The target is a bacterial HicB family antitoxin from a type II toxin-antitoxin system.

Target sequence: MDYVAKVSREGSQWLVEFPDCPGCATYGNSKAEAQAMAKEALDLWLESELAHGAVPPRPAYDSAKGWRITVEITLAMAIQLRWLREDRNLTQGQLAKMAGVSQQQIAKLERPGGNPTVKTLDAVGKALGMRFTGMFQAA

The starting design is an 83-residue minibinder: MSSEESQKELIEETEYLRRELNSKVNVKESKIELLRLASKIEDKEDLELVIRMFKEYLDRITDEDLRKFALNQVPVRERRLKR

Co-folded model of the target and the binder:
């Protein structure tokens, strides 16, 4: 799950903004530093949205000149499950009943830093009419 | 929320964050609060207020990672408001 960063240069400085995430911005004194700072800022910003009960914005901004910044995998999964559940107007309890898991398991899946089993993800995905496909890929 | 009430909330959150950065550090929570504060900056007056309050504290932040993160928020906000 990626958000596209809008990037600007001023001399040796790289300014990075996320148009989909108001207030999520940073800079660096090199490209590598700016990319690292952008990754940290994006993950923290999205985690803050979840922590304050907001539904994180979907990635909509796209630009060939922008940087694709990948969300941390456990946070990305929590956000995607929150989106899918909200789109179906389901409570956590309703989704848990449909998936054959506890409500506490759904709550843990929707929090940052969760470590769900693949079986739990498969069961929840099926309950949502979705298929979870996890594959290893070269970095 | 009224503009006056919004600015009062901004001042209170900035003061709270100043105290947290000075007294004890959960670095992750402090970074999250910095992003929340930054997201509430709507105009040049709010930005100038937050920058002034933070400049008094930047030298007092002992955690280097948190200090660098906080410093990164100021230049980006100044750039956005010049547009």
């Amino acid at each position: 799950m990626d958000y596209v960063a809008k990037v600007s240069r001023e001399g040796s400085q790289w300014l990075v903004e996320f148009p989909d995430c108001p207030g999520c911005a940073t800079y660096g004194n090199s490209k590598a530093e700016a990319q690292a700072m952008a990754k940290e800022a994006l993950d923290l910003w999205l985690e803050s949205e979840l922590a304050h009960g907001a539904v994180p914005p979907r990635p909509a901004y796209d630009s060939a000149k922008g940087w694709r910044i990948t969300v941390e995998i456990t946070l990305a999964m929590a956000i995607q499950l929150r989106w899918l559940r909200e789109d179906r107007n389901l409570t956590q309890g309703q989704l848990a009943k449909m998936a054959g898991v506890s409500q506490q398991q759904i709550a843990k899946l929707e929090r940052p830093g969760g470590n769900p089993t693949v079986k739990t993800l498969d069961a929840v995905g099926k309950a949502l009419g979705m298929r979870f496909t996890g594959m290893f890929q070269a970095a | 929320m009224s503009s006056e009430e919004s600015q009062k909330e901004l001042i209170e959150e900035t003061e709270y964050l100043r105290r947290e950065l000075n007294s004890k550090v959960n670095v992750k929570e402090s970074k999250i609060e910095l992003l929340r504060l930054a997201s509430k900056i709507e105009d040049k007056e709010d930005l100038e207020l937050v920058i002034r309050m933070f400049k008094e504290y930047l030298d007092r932040i002992t955690d280097e990672d948190l200090r660098k993160f906080a410093l990164n928020q100021v230049p980006v906000r100044e750039r956005r408001l010049k547009r």

The target's site combines a helical face (including Glu40, Leu44, Trp45, Glu47 and His52), strands (including Glu10, Gln13, Leu15 and Ala25 to Tyr27) and a loop around Gly23. All structures and outcomes here are model predictions, untested by experiment. Each round edits the template, meaning the best design so far, and is compared with it.

## Round 1: Arg80

Could R80A give the binder a tighter hold on the target?

Prediction: No, the hold stays similar. The edit trims a long, positive side chain in helix 4 to a methyl group. Neither version can be placed reliably on the target, so contacts offer no explanation. The starting design remains the template.

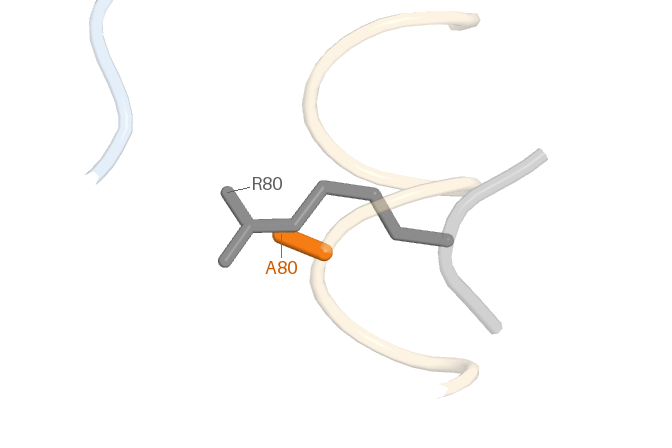
R80A, with the old binder overlaid on the new pose, shows the old side chain in gray and the new in orange; target residues, blue in close-ups, are too distant to appear. In every panel, a dashed line is a polar contact in that particular model; the text counts only contacts that most of the models share.

## Round 2: Gln73 and Arg79

How would you characterise the binding outcome of Q73M/R79L?

Prediction: Essentially unchanged binding. Two polar side chains in helix 4 become hydrophobic, but the binder's placement stays uncertain. Neither edit is kept.

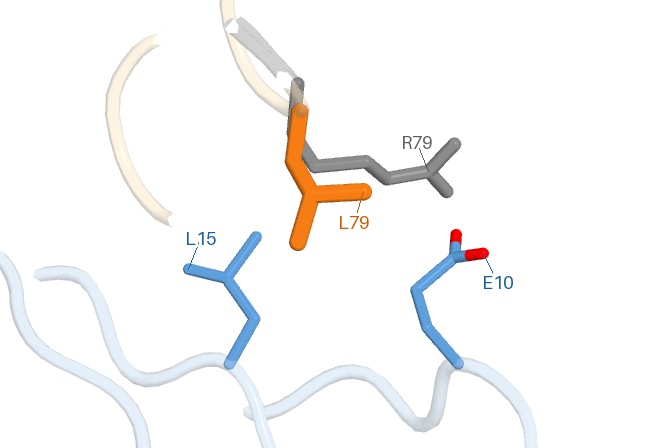
R79L is shown with target Glu10 and Leu15.

## Round 3: Leu35 and Asp65

What happens to binding if we go with L35K/D65F?

Prediction: Binding gets weaker. Helix 2 gains a charge, while helix 4 trades one for an aromatic ring. With both changed together and no trustworthy complex, the cause is unclear. Both are dropped.

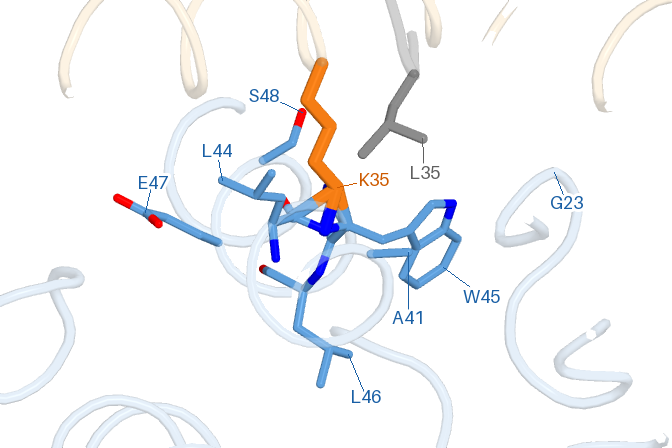
L35K is shown with target residues including Gly23, Leu44 and Trp45.

## Round 4: Lys28 and Arg83

If I introduce K28L/R83D, does binding go down?

Prediction: Yes, it drops. Helix 2 loses a positive charge, and the one on the binder's last side chain is reversed. That may suit an acidic site poorly, though there are no dependable contacts to confirm it. The template stands.

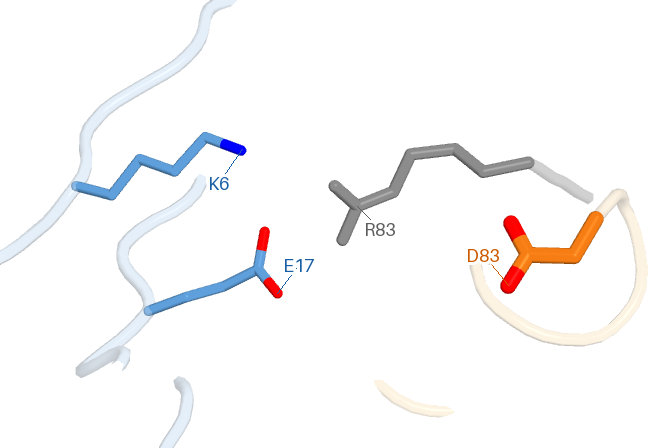
R83D is shown with target Lys6 and Glu17.

## Round 5: Pro75

Could P75F tighten the binder's hold?

Prediction: Yes, a far tighter hold. The binder now has a well-defined placement, with Phe75 of helix 4 resting against target Gln13 and Tyr27. Proline lacks the backbone NH that helical hydrogen bonding needs, so its removal may matter as much as the new ring. This design becomes the template.

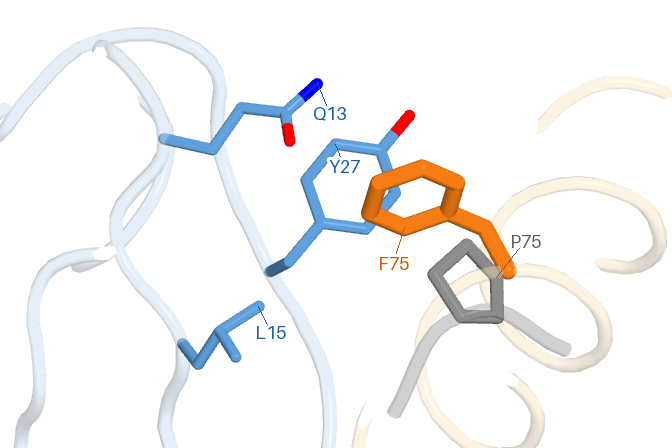
P75F is shown with target Gln13, Leu15 and Tyr27.

## Round 6: Lys31 and Ile32

What is the binding outcome of K31Q/I32M?

Prediction: Impaired binding. In helix 2, Lys31 forms a salt bridge with target Glu40 and touches Leu44; neutral glutamine keeps only the latter contact. Methionine at 32 still meets target Glu47 and Ser48 but loses Leu44. Either loss could be responsible, and neither edit is kept.

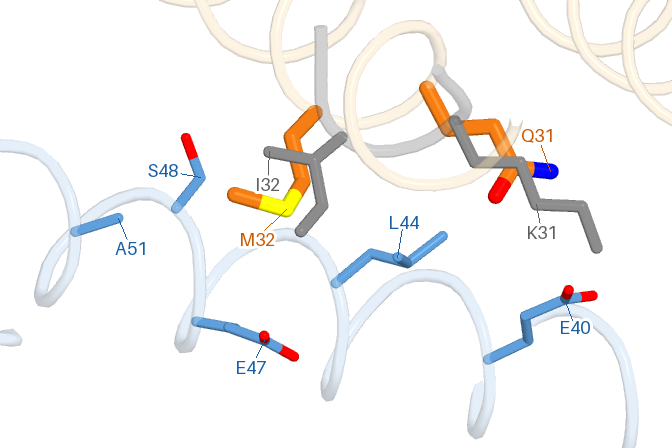
K31Q/I32M is shown with target Glu40, Leu44, Glu47, Ser48 and Ala51.

## Round 7: Glu33 and Phe75

What happens to binding with E33S/F75I?

Prediction: It weakens. Serine gives up a glancing contact between helix 2 and target His52. Isoleucine at 75 keeps target Tyr27 but no longer reaches Gln13. New hydrogen bonds from binder Arg79 and Arg83 apparently fail to compensate. The edits' effects cannot be separated, and both are discarded.

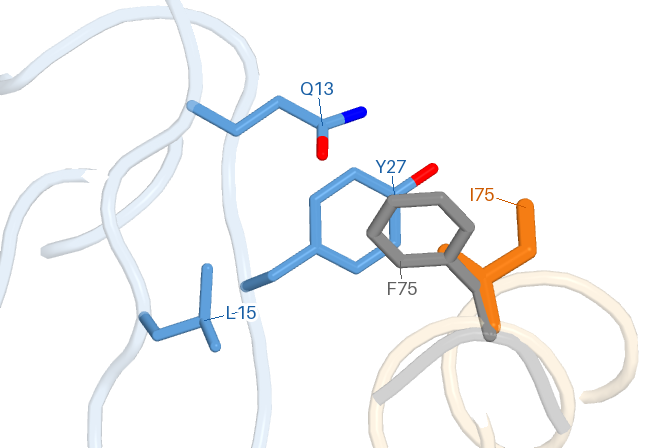
F75I is shown with target Gln13, Leu15 and Tyr27.

## Round 8: Phe75 and Arg83

So if I introduce F75V/R83M, does binding go down?

Prediction: No, it holds about steady. Valine keeps the contact with target Tyr27, while binder Arg79 picks up target Gln13 and Leu15. Residue 83 only grazes the target in either form. A ring at 75 thus seems dispensable here, consistent with proline removal having mattered. The template is unchanged.

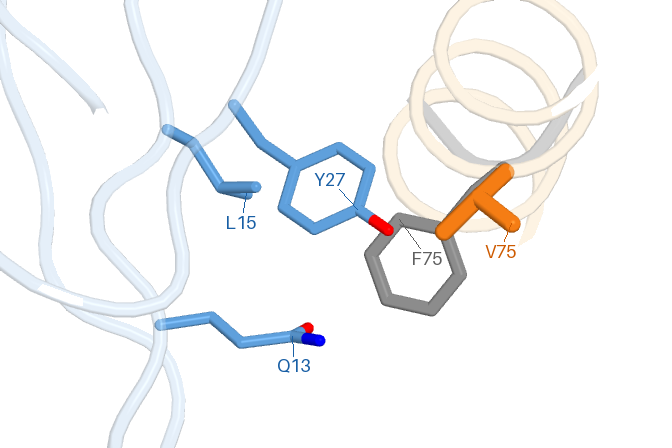
F75V is shown with target Gln13, Leu15 and Tyr27.

## Round 9: Leu35

Could L35F give a tighter hold?

Prediction: No, a looser hold. Leu35 in helix 2 sits against target Leu44 and Trp45. Phenylalanine also reaches target Ala41, but binder Ile32, Ser39 and Arg80 lose contacts with target Leu44, Gly23 and Glu17, respectively. The bulkier ring may wedge the surfaces apart. Leucine stays.

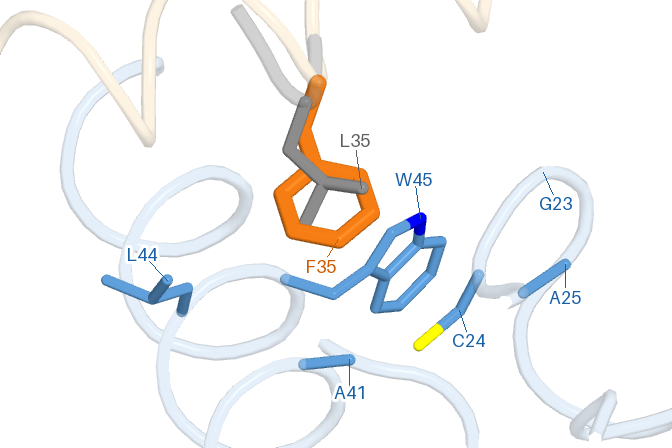
L35F is shown with target residues including Ala41, Leu44 and Trp45.

## Round 10: Ile32

How would you characterise binding after I32K?

Prediction: Roughly unchanged binding. Lysine preserves this helix 2 position's packing against target Leu44, Glu47 and Ser48, and adds a salt bridge to Glu47. However, binder Glu29 now lies near that same acid, and repulsion may cancel the gain. The edit is not kept.

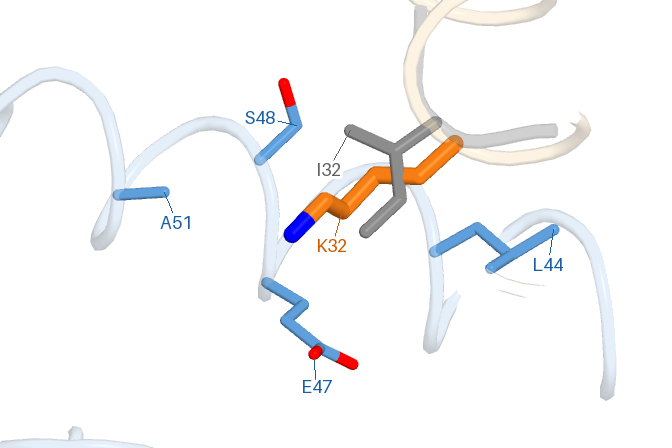
I32K is shown with target Leu44, Glu47, Ser48 and Ala51.

## Round 11: Asn72

What happens to binding if we go with N72S?

Prediction: Binding gets much weaker. Asn72 in helix 4 hydrogen-bonds to target Thr26 and the Tyr27 backbone, while nestling against Tyr27 and Met37. Serine retains only the Tyr27 packing, and binder Val76 loses touch with that residue. Although polar, serine is probably too short to make the same bonds. Asparagine stays.

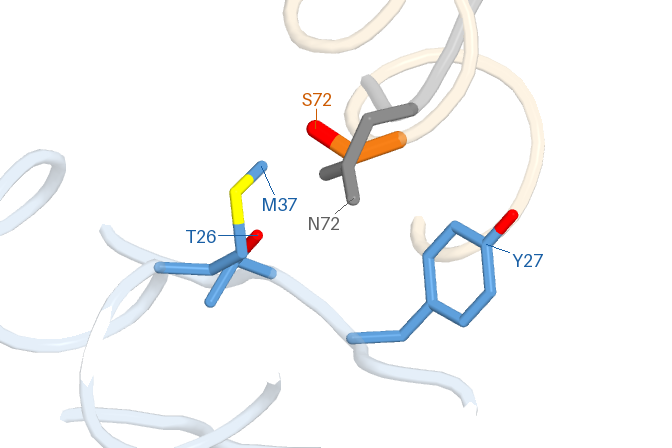
N72S is shown with target Thr26, Tyr27 and Met37.

## Round 12: Asn72 again

If I introduce N72W instead, does binding go down?

Prediction: Yes, it drops sharply. Tryptophan lies against target Tyr27, Asn29 and Met37, but asparagine's hydrogen bonds are gone. As with serine, a new salt bridge from binder Lys68 to target Glu33 brings no rescue. Since small and large replacements both fare badly, precise hydrogen bonding is probably what counts. The template stands.

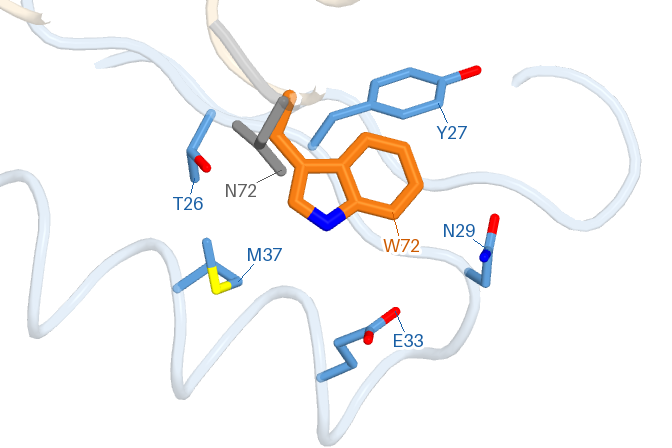
N72W is shown with target Thr26, Tyr27, Asn29, Glu33 and Met37.

## Round 13: Arg36

Could R36Y give the binder a tighter hold?

Prediction: Yes, a tighter hold. Arg36 in helix 2 both touches and hydrogen-bonds to target His52; tyrosine keeps just the packing. Binder Lys40 gains a salt bridge to target Glu49, while binder Lys31 loses packing against target Glu40. An aromatic ring may suit the histidine better, or the new bridge may help. R36Y joins the template.

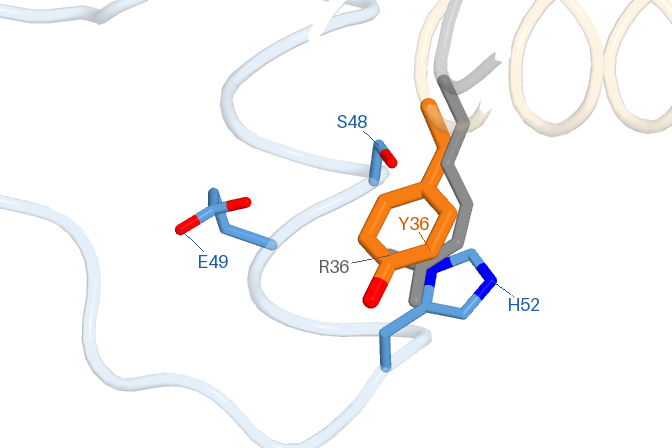
R36Y is shown with target Ser48, Glu49 and His52.

## Round 14: Leu35 again

What is the binding outcome of L35T?

Prediction: Impaired binding. Threonine keeps target Trp45 but exchanges Leu44 for Ser48. Binder Ile32 and Ser39 lose packing against target Leu44 and Gly23, and binder Lys40 loses its salt bridge. A shorter, more polar side chain probably fits this hydrophobic patch less well. The template stays as it is.

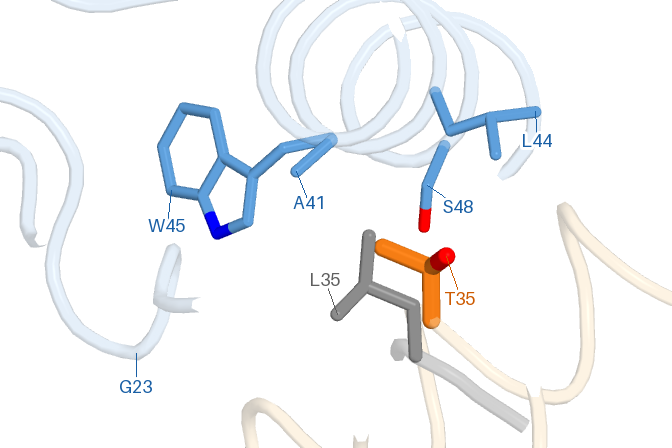
L35T is shown with target Gly23, Ala41, Leu44, Trp45 and Ser48.

## Round 15: Leu35 and Ala38

What happens to binding with L35T/A38L?

Prediction: It improves. Thr35 again keeps target Trp45 and loses Leu44. Binder Tyr36 gains target Ser48, while binder Ile32 and Phe75 lose target Leu44 and Gln13. Because L35T alone does worse on the same template, A38L makes the difference, yet neither alanine nor leucine there consistently touches the target. Leucine may stabilise helix 2 or adjust its seating within the binder. Both edits are carried forward.

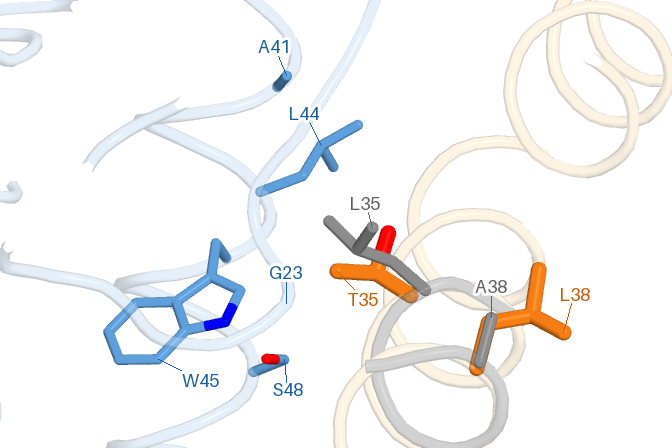
L35T/A38L is shown with target Gly23, Ala41, Leu44, Trp45 and Ser48.

## Round 16: Arg79

So if I introduce R79V, does binding go down?

Prediction: No, it stays about level. Arg79 in helix 4 makes a salt bridge to target Glu10 and a hydrogen bond to Gln13. Valine instead leans on target Glu10 and Leu15, and binder Phe75 regains target Gln13. Packing seems to offset the lost polar bonds. The template keeps arginine.

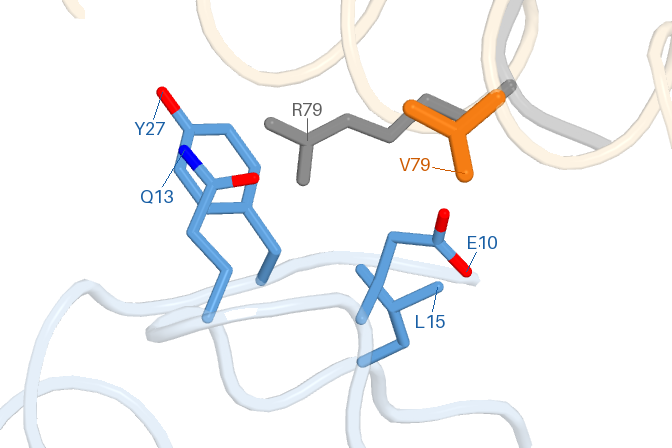
R79V is shown with target Glu10, Gln13, Leu15 and Tyr27.

## Round 17: Ser39 and Arg79

Could S39A/R79V tighten the hold?

Prediction: No, the hold stays similar. In helix 2, alanine still touches target Gly23 but lacks serine's hydrogen bond to its backbone. Val79 again trades polar bonds for packing against target Glu10, and binder Lys40 loses its salt bridge. R79V alone also loses the Gly23 bond and fares similarly, so the serine hydroxyl seems to add little in this setting. Neither edit is kept.

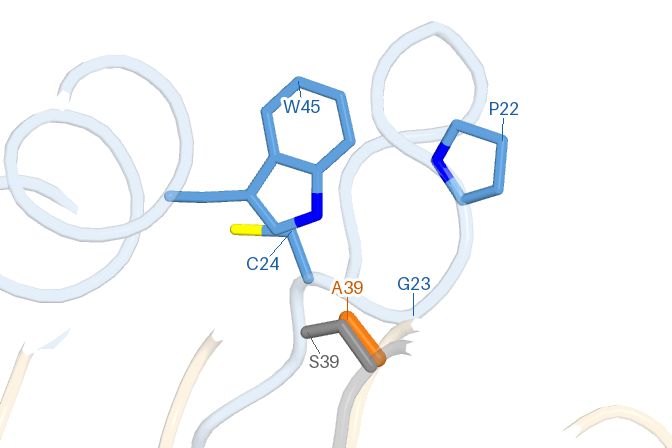
S39A is shown with target Pro22, Gly23, Cys24 and Trp45.

## Round 18: Arg18

How would you characterise the binding outcome of R18K?

Prediction: Essentially unchanged binding. This helix 1 position keeps its positive charge and has no lasting contact with the target either way, which probably explains the result. Arginine stays.

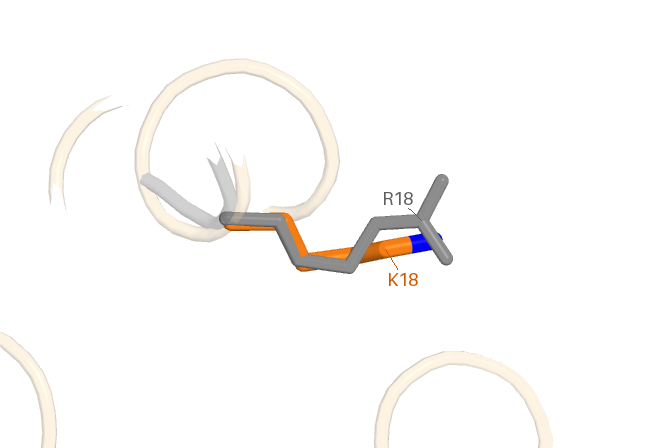
R18K is shown with no target residue near enough to draw.

## Round 19: Tyr16

What happens to binding if we go with Y16E?

Prediction: Nothing really; it is roughly unchanged. Replacing an aromatic ring with an acid is a big chemical change, but neither engages the target from this spot in helix 1. The template keeps tyrosine.

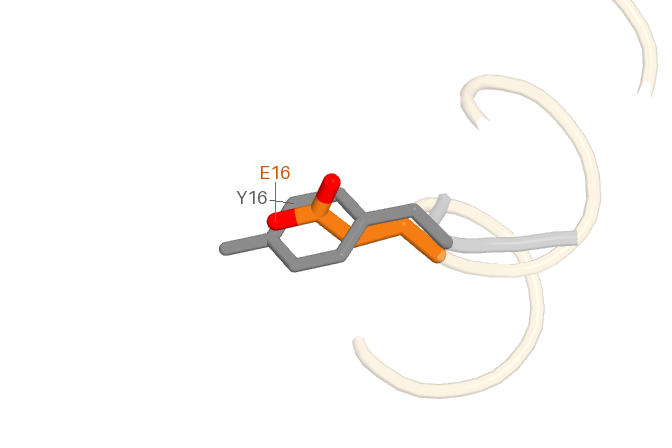
Y16E is shown with no target residue within drawing distance.

## The best design

The best design carries L35T/R36Y/A38L/P75F. It has a confidently modelled interface and is predicted to bind far better than the start.

Its sequence: MSSEESQKELIEETEYLRRELNSKVNVKESKIELTYLLSKIEDKEDLELVIRMFKEYLDRITDEDLRKFALNQVFVRERRLKR

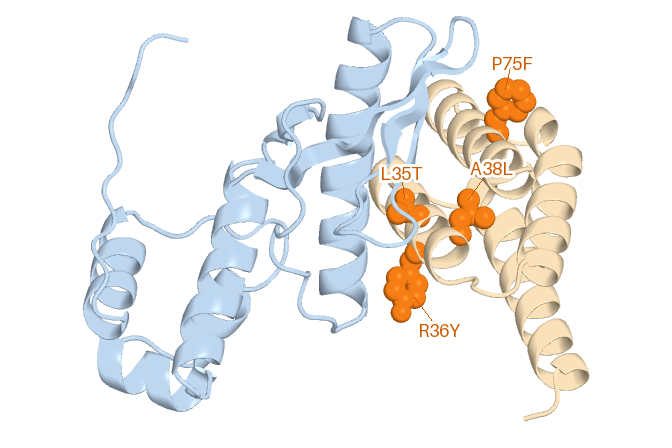
The whole complex shows the target in pale blue and the binder in pale orange, with side chains that differ from the start as orange spheres.

## What does this target want from a binder?

The predictions favor an interface carried by helices 2 and 4. On helix 4, the clearest preference is for Asn72, hydrogen-bonded to target Thr26 and the Tyr27 backbone. Position 75 does far better with phenylalanine against target Tyr27 than with proline. Valine holds level there and isoleucine falls short, each alongside another edit.

On helix 2, they favor tyrosine at 36 against target His52, and leucine at 38, probably as internal support. Position 35, beside target Leu44 and Trp45, appears to suit a medium-sized hydrophobic side chain: leucine beats both phenylalanine and threonine in single edits. Thr35 is carried along with Leu38, and pairing Leu35 with Leu38 remains untested.

Around this core, binder Lys28, Lys31, Lys40, Arg79 and Arg80 pair with target Glu47, Glu40, Glu49, Glu10 and Glu17, respectively. Positive side chains suit this acidic rim, although adding a salt bridge at 32 or removing one at 79 barely changes predicted binding, as do the edits in helix 1.

The predictions argue against proline at 75, crowding position 35, and trading the hydrogen bonds of Asn72 for either a smaller side chain or more bulk.